# Side-chain replacements in a nanobody against a GIY-YIG domain protein

The target was a GIY-YIG domain-containing protein from a Marinilabiliales bacterium.

Target sequence: MKTMYVYILQCNDSTYYTGVTNDIERRLAEHSSGVNKTCYTYKRRPVKLLFFESYSDAVIAIEYEKKIKRWSRRKKEALIKGEYESLPKLSKKHFKS

Starting nanobody, numbered sequentially along the chain: QVQLQESGGGLVQPGGSLRLSCAASGTVDYLYIMGWYRQAPGKERELVASIQNNGSTKYAESVEGRFTISRDNVKNTLYLQMNSLKPEDTAMYYCRDLSTMSWGQGTQVTVSS

Co-folded model of the target and the binder:
């Protein structure tokens, strides 16, 4: 079983980046070092990890990443802060805790 | 850059308790994701517990039920309450700001009779 992480970064211009990965520490290091010059975060470094959530099912993780990516700034901030009453019930579908 | 200072380590008997503290300074941003790691002699550094601003926590299986991570956002302080300590918990314990990947200097915990 492969754990997947959905995460949100804050970029230097205060915009948010949403992603999914199987290794959050490696992926954050890749964003910070700029290995992919075409990535949204490349021109907007330094970046800061604000949120992550683990999923045991990669299909579910990818689907949630796609949905959260399209959320408004306000919804993403509510997720980061744990203010779930204004959000779809995504964060309560964890299977690991 | 955030600067992290751990305290509360020491020598304790098996079955005892310790509470580690980590004071954060130097940053103007909120502490979003914090964690405790440990490294025993001859072993790799491992995650013990993490806590996010939204209240989500995660624990290593070896410590679940015995350790509790918490934070005080007013004091910018992270805590690890360690109960029912065992000799295998002996390690250097490190505080980490996972948002910026910054490490503290570590505090030694030794569990021995």
């Amino acid at each position: 079983m492969k754990t997947m992480y959905v995460y949100i970064l804050q970029c230097n211009d205060s915009t948010y980046y949403t992603g999914v990965t199987n290794d959050i520490e490696r992926r954050l290091a890749e964003h910070s070092s700029g290995v992919n010059k075409t990535c949204y975060t490349y021109k907007r470094r330094p970046v800061k990890l604000l949120f992550f959530e683990s999923y045991s099912d990669a299909v579910i993780a990818i689907e949630y990443e796609k949905k959260i990516k399209r959320w408004s700034r306000r919804k993403k901030e509510a997720l980061i802060k744990g203010e779930y009453e204004s959000l779809p019930k995504l964060s309560k579908k964890h299977f690991k805790s | 850059q955030v600067q992290l200072q751990e305290s509360g380590g020491g020598l304790v008997q098996p079955g005892g308790s310790l509470r580690l503290s980590c004071a954060a300074s130097g940053t103007v941003d909120y502490l979003y994701i914090m964690g405790w790691y440990r490294q025993a002699p001859g072993k790799e550094r491992e995650l013990v517990a993490s806590i996010q601003n939204n209240g989500s926590t995660k624990y290593a299986e070896s410590v679940e039920g015995r350790f509790t991570i918490s934070r005080d956002n007013v004091k910018n302080t992270l805590y690890l309450q360690m109960n029912s300590l065992k000799p295998e918990d002996t390690a250097m314990y490190y505080c980490r700001d996972l948002s910026t990947m910054s490490w503290g200097q570590g505090t030694q915990v030794t569990v021995s009779s």

All structures and binding outcomes described here were computed, not measured.

## CDR3 and its neighbouring loops

Step 1 introduced L98I in the binder's CDR3, and the variant was expected to be a stronger binder. Both side chains only grazed target L28 and L49. Elsewhere, binder N54 gained a backbone hydrogen bond with target I80 and contact with K81, while binder S99 settled against target L49. Isoleucine may therefore have acted indirectly, by shaping the loop. This variant became the baseline.

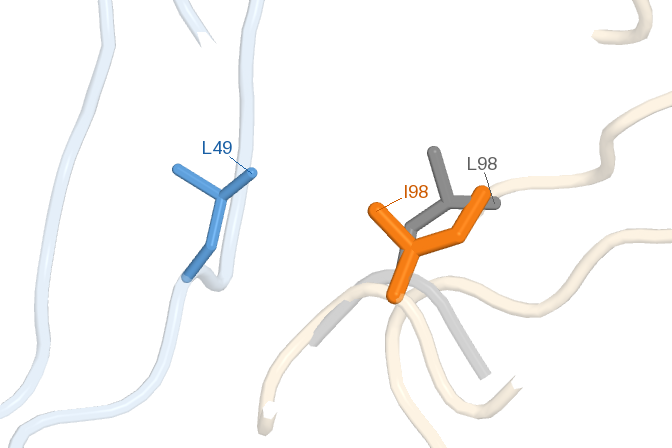
L98I beside target L49, with the old side chain in gray, the new one in orange and target residues in blue. Here and below, any dashes link polar atoms that lie close in one sampled model; the text counts only contacts that most of the models share.

Step 2 combined Y32F in CDR1 with N53P and S56D in CDR2, giving what was expected to be a weaker binder. Binder Y32 had rested against target K48, L50 and I80, whereas phenylalanine kept only K48. Proline made just glancing contact, and the new aspartate lay near the like-charged target E53. Lost packing and repulsion were both plausible causes, and the set was dropped.

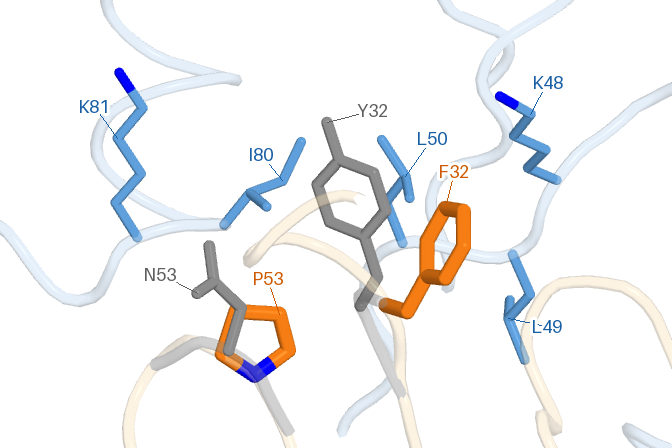
Y32F and N53P with target K48, L49, L50, I80 and K81.

In step 3, M101Q left predicted binding essentially unchanged. Methionine had lain against L28 and A29 of a target helix. Glutamine kept the L28 contact and hydrogen-bonded to target S32 and the A29 backbone, but binder N54 lost its bond to target I80. Gains and losses may have cancelled, and the baseline kept methionine.

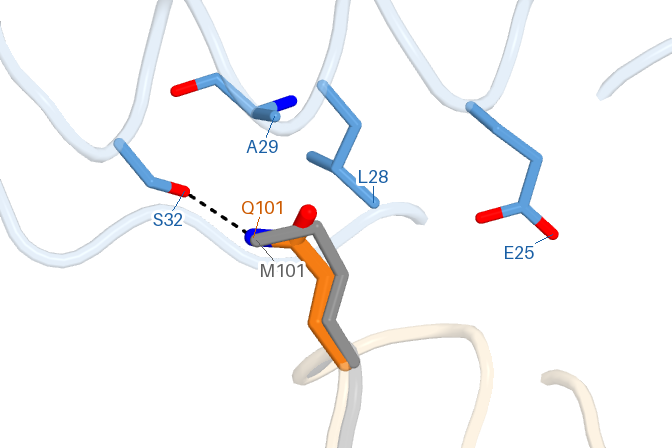
M101Q with target E25, L28, A29 and S32.

S99T, in step 4, was expected to make a far weaker binder. Like serine, threonine hydrogen-bonded to the backbone of target L49, and it added contact with K48. However, binder Y32, N54 and M101 lost contacts with target K48, I80 and A29, respectively. The extra methyl group may have shifted the binder where it ran close to the target strand, and serine stayed.

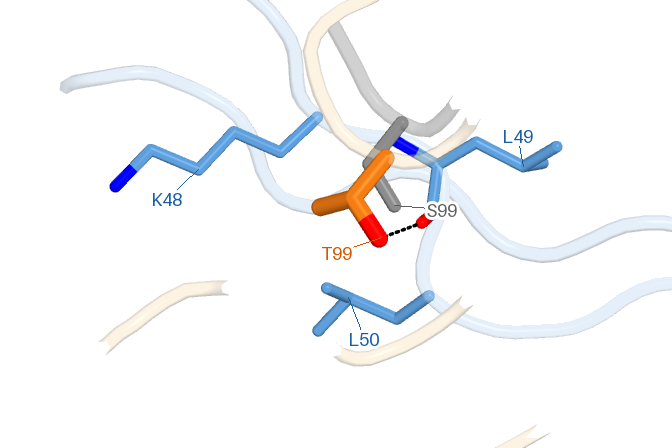
S99T with target K48, L49 and L50.

## The loops facing the target strands

Step 5 changed CDR1 through D29Q, Y32Q and I33M, and a far weaker binder was expected. The complex could not be modelled reliably. In the baseline, binder D29 had formed a salt bridge with target K48, Y32 had covered K48, L50 and I80, and I33 had lain along L49 to F52. A charge, an aromatic ring and a branched side chain went together, so none could be singled out. The set was rejected.

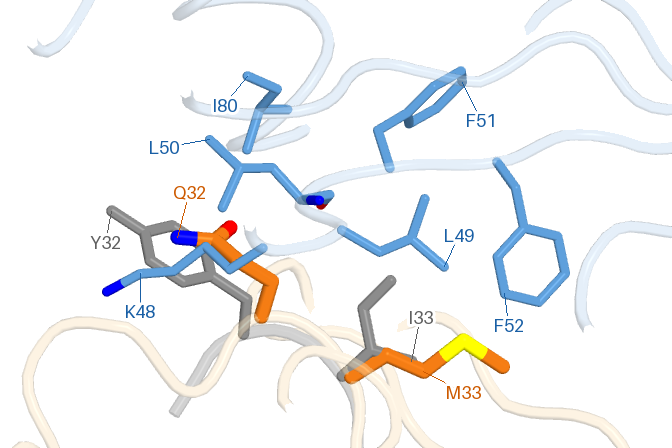
I33M and Y32Q laid onto the earlier pose, with target K48 to F52 and I80.

With S99G, step 6 produced what was expected to be a weaker binder. Glycine preserved the main-chain hydrogen bond with target L49 but lost serine's side-chain bond and packing there. Binder N54 also lost its hold on target I80 and K81. The hydroxyl appeared to help fix the loop against the strand, and it was retained.

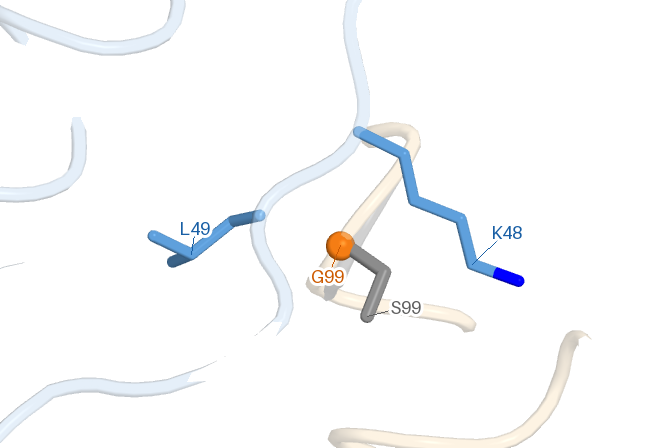
S99G with target K48 and L49.

Step 7 placed Q52R in CDR2, and this variant was expected to be a much weaker binder. Glutamine had leaned on target F52 and hydrogen-bonded to its backbone. Arginine instead reached target F51, Y84 and the L79 backbone, while binder Y32, N54 and S99 each gave up a contact. Its new bonds apparently could not make up for the original fit to the strand, so glutamine remained.

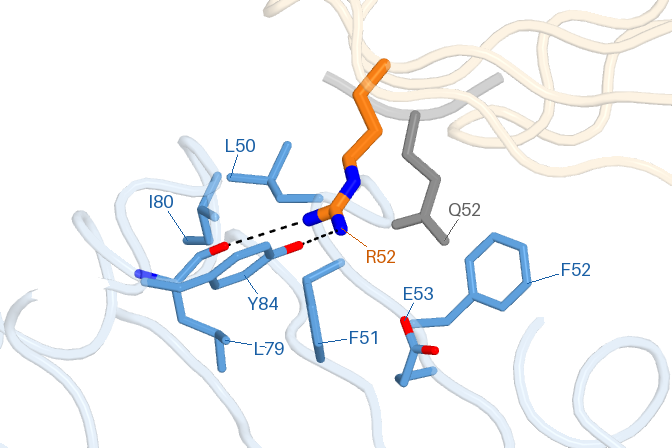
Q52R with target F51, F52, L79 and Y84.

## Contacts with the target helices and K48

After R96G in step 8, the design was expected to be a far weaker binder. Binder R96, in CDR3, had formed a salt bridge with E25 on a target helix. Glycine could supply neither charge nor reach, and no dependable binding arrangement emerged. This suggested that the ion pair anchored the interface, although added loop flexibility could also have mattered. Arginine was kept.

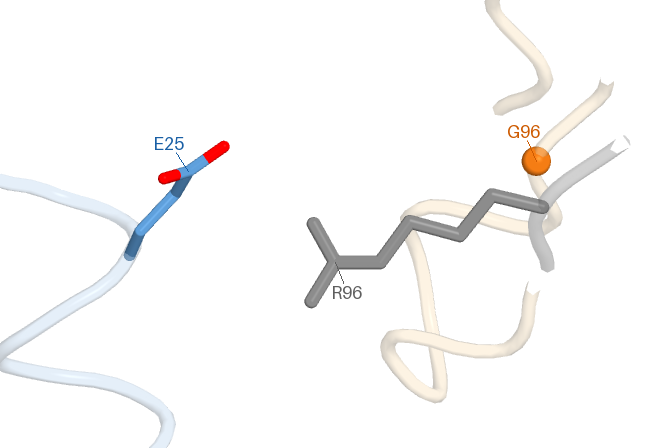
R96G with target E25.

Step 9, N53L, yielded what was expected to be a stronger binder. Asparagine had only brushed target I80 and K81, whereas leucine rested against K81, and binder K58 gained a hydrogen bond to target Y5. Lysine has a long hydrocarbon stem, which plausibly suited a nonpolar neighbour. The replacement joined the baseline.

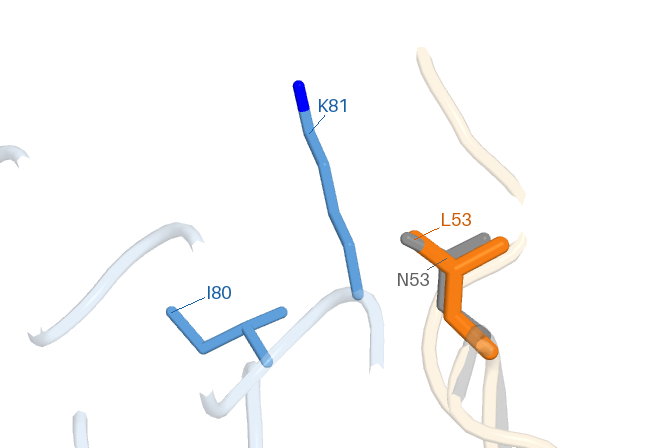
N53L with target I80 and K81.

T100K made no appreciable difference to predicted binding in step 10. Binder T100 had touched target K48, but lysine found no lasting partner, and binder Y32 also lost its K48 contact. These packing contacts seemed dispensable. The baseline kept threonine.

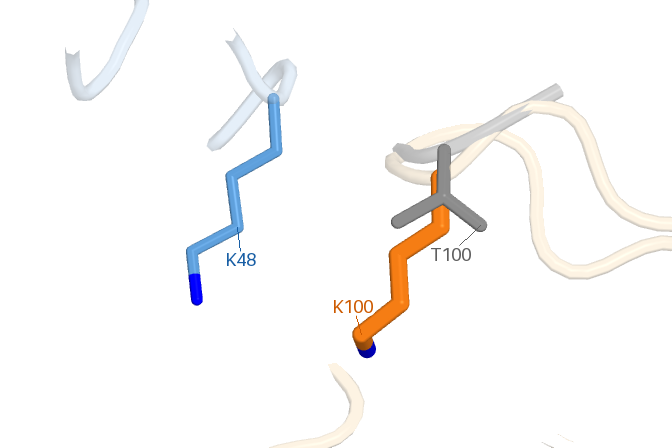
T100K with target K48.

Step 11 brought together S56N, R96I and S99A, and the result was expected to be a much weaker binder. Its position on the target was uncertain. Binder S56 had been marginal to the interface, but isoleucine removed the charge that paired with target E25, and alanine removed the hydroxyl that bonded to target L49. Both losses echoed the earlier glycine variants, though their shares could not be separated. The set was discarded.

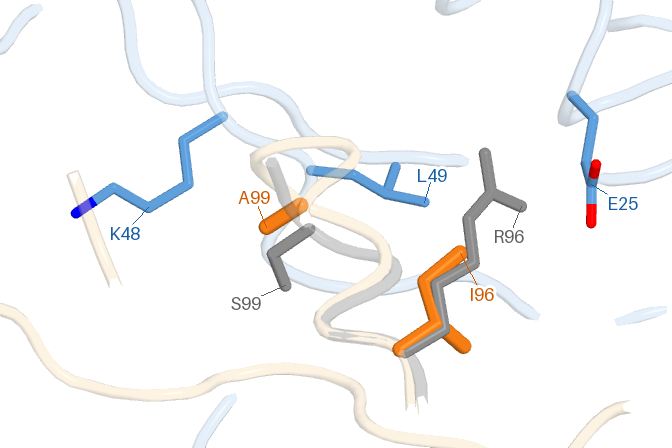
S99A and R96I laid onto the earlier pose, with target E25, K48 and L49.

A weaker binder was expected from K58S, I98L and T100L in step 12. Serine lost the hydrogen bond from binder K58 to target Y5, and the leucines at 98 and 100 only skimmed target L49 and K48. Binder S99 also lost its main-chain bond with target L49, and M101 its contact with L28. Undoing step 1 may have contributed to this loosening of CDR3. None of these replacements was kept.

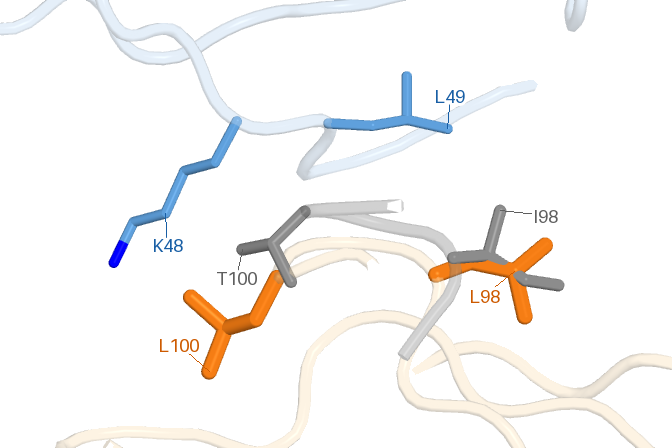
I98L and T100L with target K48 and L49.

## CDR1 and CDR3 along the strand edge

Step 13 tested D29L, which was expected to give a far weaker binder. The aspartate's salt bridge with target K48 disappeared, and leucine made no persistent contact. Binder Y32 gained a hydrogen bond to K48 but left target I80, and binder L53 left target K81. The cost may have come from this wider shift as well as the lost charge. D29 stayed in the baseline.

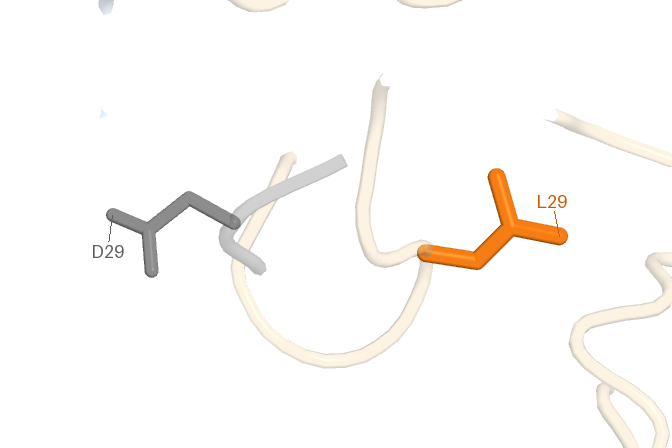
D29L, with the old binder laid onto the new pose and no target residue close enough to be drawn.

The I33T variant of step 14 was expected to be a weaker binder. Isoleucine had spanned target L49, L50, F51 and F52, while threonine reached only F52. A hydroxyl was probably a poor match for this nonpolar stretch, and the replacement was not adopted.

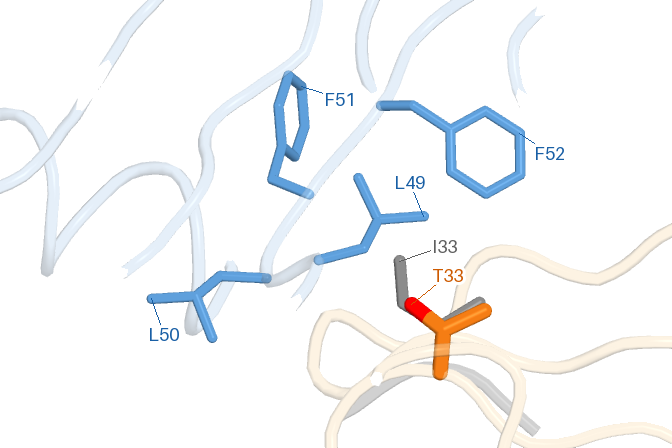
I33T with target L49, L50, F51 and F52.

In step 15, Y32D, K58R and S99D together were expected to make a far weaker binder. No trustworthy complex was obtained. The aspartates replaced the ring that had covered target L50 and I80 and the serine that had bonded to the L49 backbone, while arginine replaced the partner of target Y5. Placing negative charges against nonpolar side chains and backbone may have been costly. The baseline was left as it was.

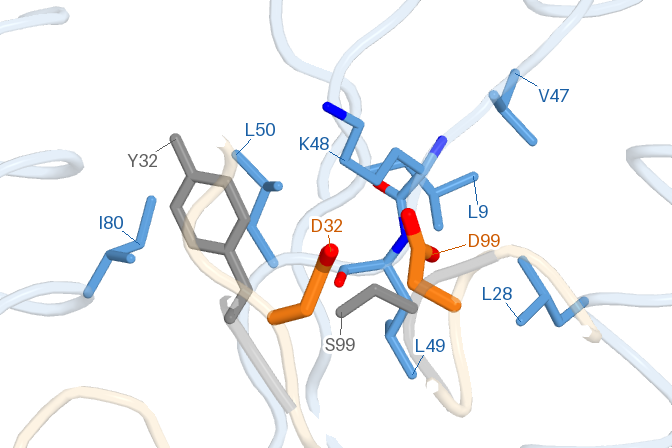
S99D and Y32D laid onto the earlier pose, with target K48, L49, L50 and I80.

Step 16 made the single replacement S99M, and expected binding was far weaker. The variant could not be placed on the target with any certainty. Serine had fitted against target K48 and L49, whereas methionine was much longer and lacked the hydroxyl. Together with the threonine and glycine results, this suggested a tight site needing a small hydrogen-bond donor. Serine again remained.

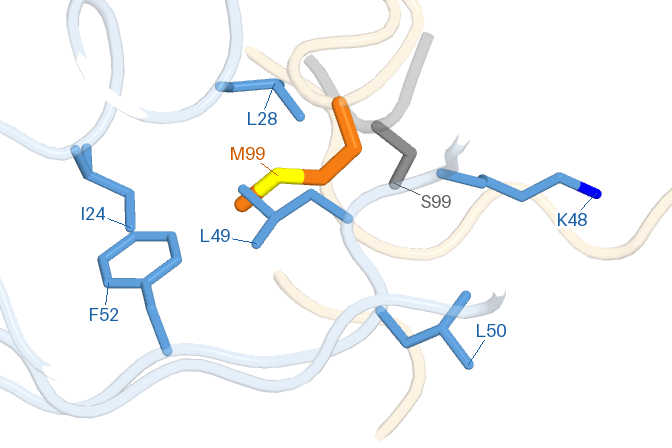
S99M laid onto the earlier pose, with target L28, K48, L49, L50 and F52.

Step 17 combined I33V, M34L and S56N, and the design was expected to be a stronger binder. Valine kept contact with target L49 and F52 but not L50 or F51. Unlike the similarly sized threonine, it was wholly nonpolar. Neither residue at binder position 34 engaged the target. Binder S56 had only grazed target S97, whereas asparagine hydrogen-bonded to target E53, the residue that aspartate had faced with a like charge. No replacement could be credited alone, and all three entered the baseline.

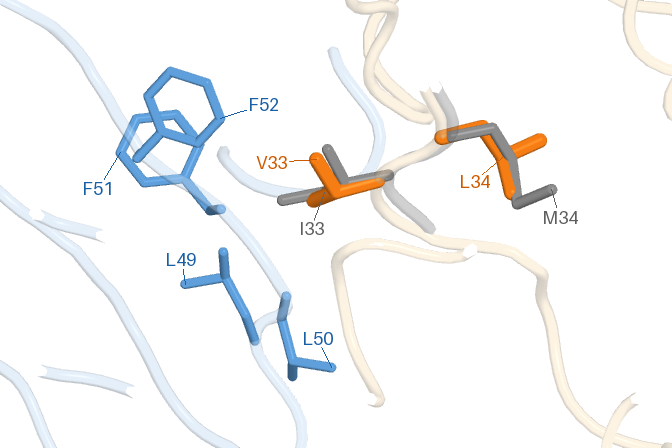
I33V and M34L with target L49, L50, F51 and F52.

I98N, in step 18, was expected to produce a much weaker binder. Asparagine grazed target L28 and L49 just as isoleucine had. However, binder framework residue Y37 lost its hydrogen bond and packing with target E25, and binder S99 lost its packing with target L49. As in step 1, position 98 seemed to act by supporting other contacts. Isoleucine was retained.

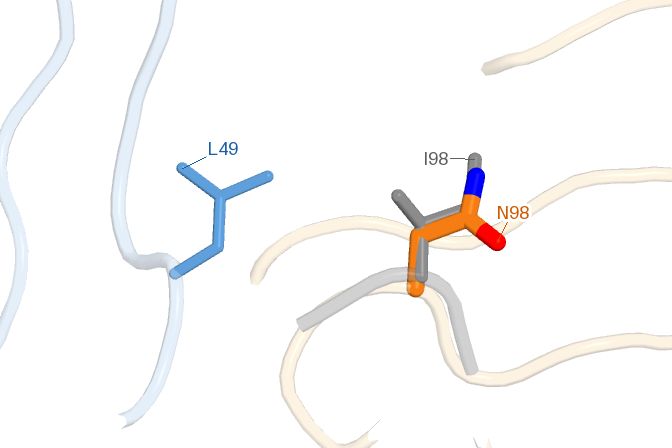
I98N with target L49.

With Y30Q in step 19, the design was expected to be a comparable binder. Binder Y30 had rested on target K81, while glutamine only brushed target K48. The salt bridge between binder D29 and K48 also vanished, suggesting that its loss alone did not explain step 13. The baseline kept tyrosine.

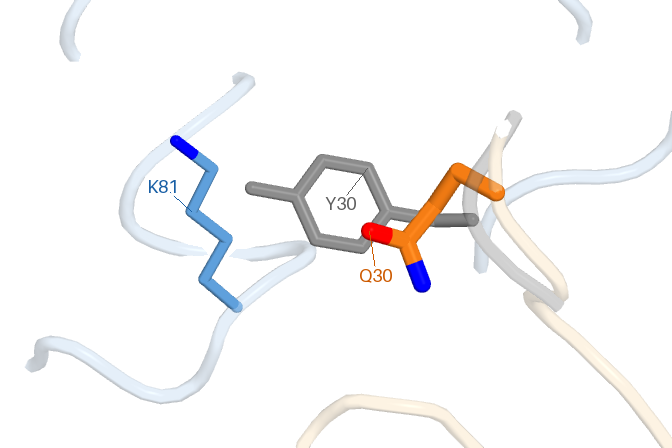
Y30Q with target K81.

## The complete interface

The best design was the baseline from step 17, carrying I33V, M34L, N53L, S56N and L98I. It was expected to be a far stronger binder than the starting nanobody, and its interface was modelled with confidence.

Final sequence: QVQLQESGGGLVQPGGSLRLSCAASGTVDYLYVLGWYRQAPGKERELVASIQLNGNTKYAESVEGRFTISRDNVKNTLYLQMNSLKPEDTAMYYCRDISTMSWGQGTQVTVSS

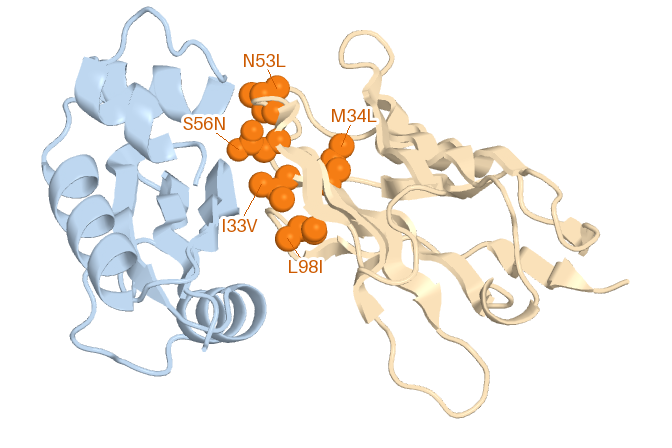
The whole final complex, with the target in pale blue, the binder in pale orange and side chains that differ from the start as orange spheres.

The predictions favored a binder that gripped the target strand from K48 to E53 and reached the helices on either side. Along that strand, they favored serine at binder position 99 for the L49 backbone, glutamine at 52 for the F52 backbone, a branched nonpolar residue at 33 and aspartate at 29 near K48. At the helices, they favored arginine at 96 for target E25, leucine at 53 against target K81 and isoleucine at 98 as indirect support. Tyrosine at 32 and asparagine at 56 also featured, although both were tested only in combinations. Binder Y37 and N54 bonded to target E25 and I80 but were never varied.

Positions 30, 100 and 101 tolerated the polar replacements tried singly. The predictions disfavored enlarging or removing the side chain at 99, losing the charge at 96, arginine at 52, leucine at 29, polar residues at 33 or 98 and, less certainly, an acidic residue facing target E53.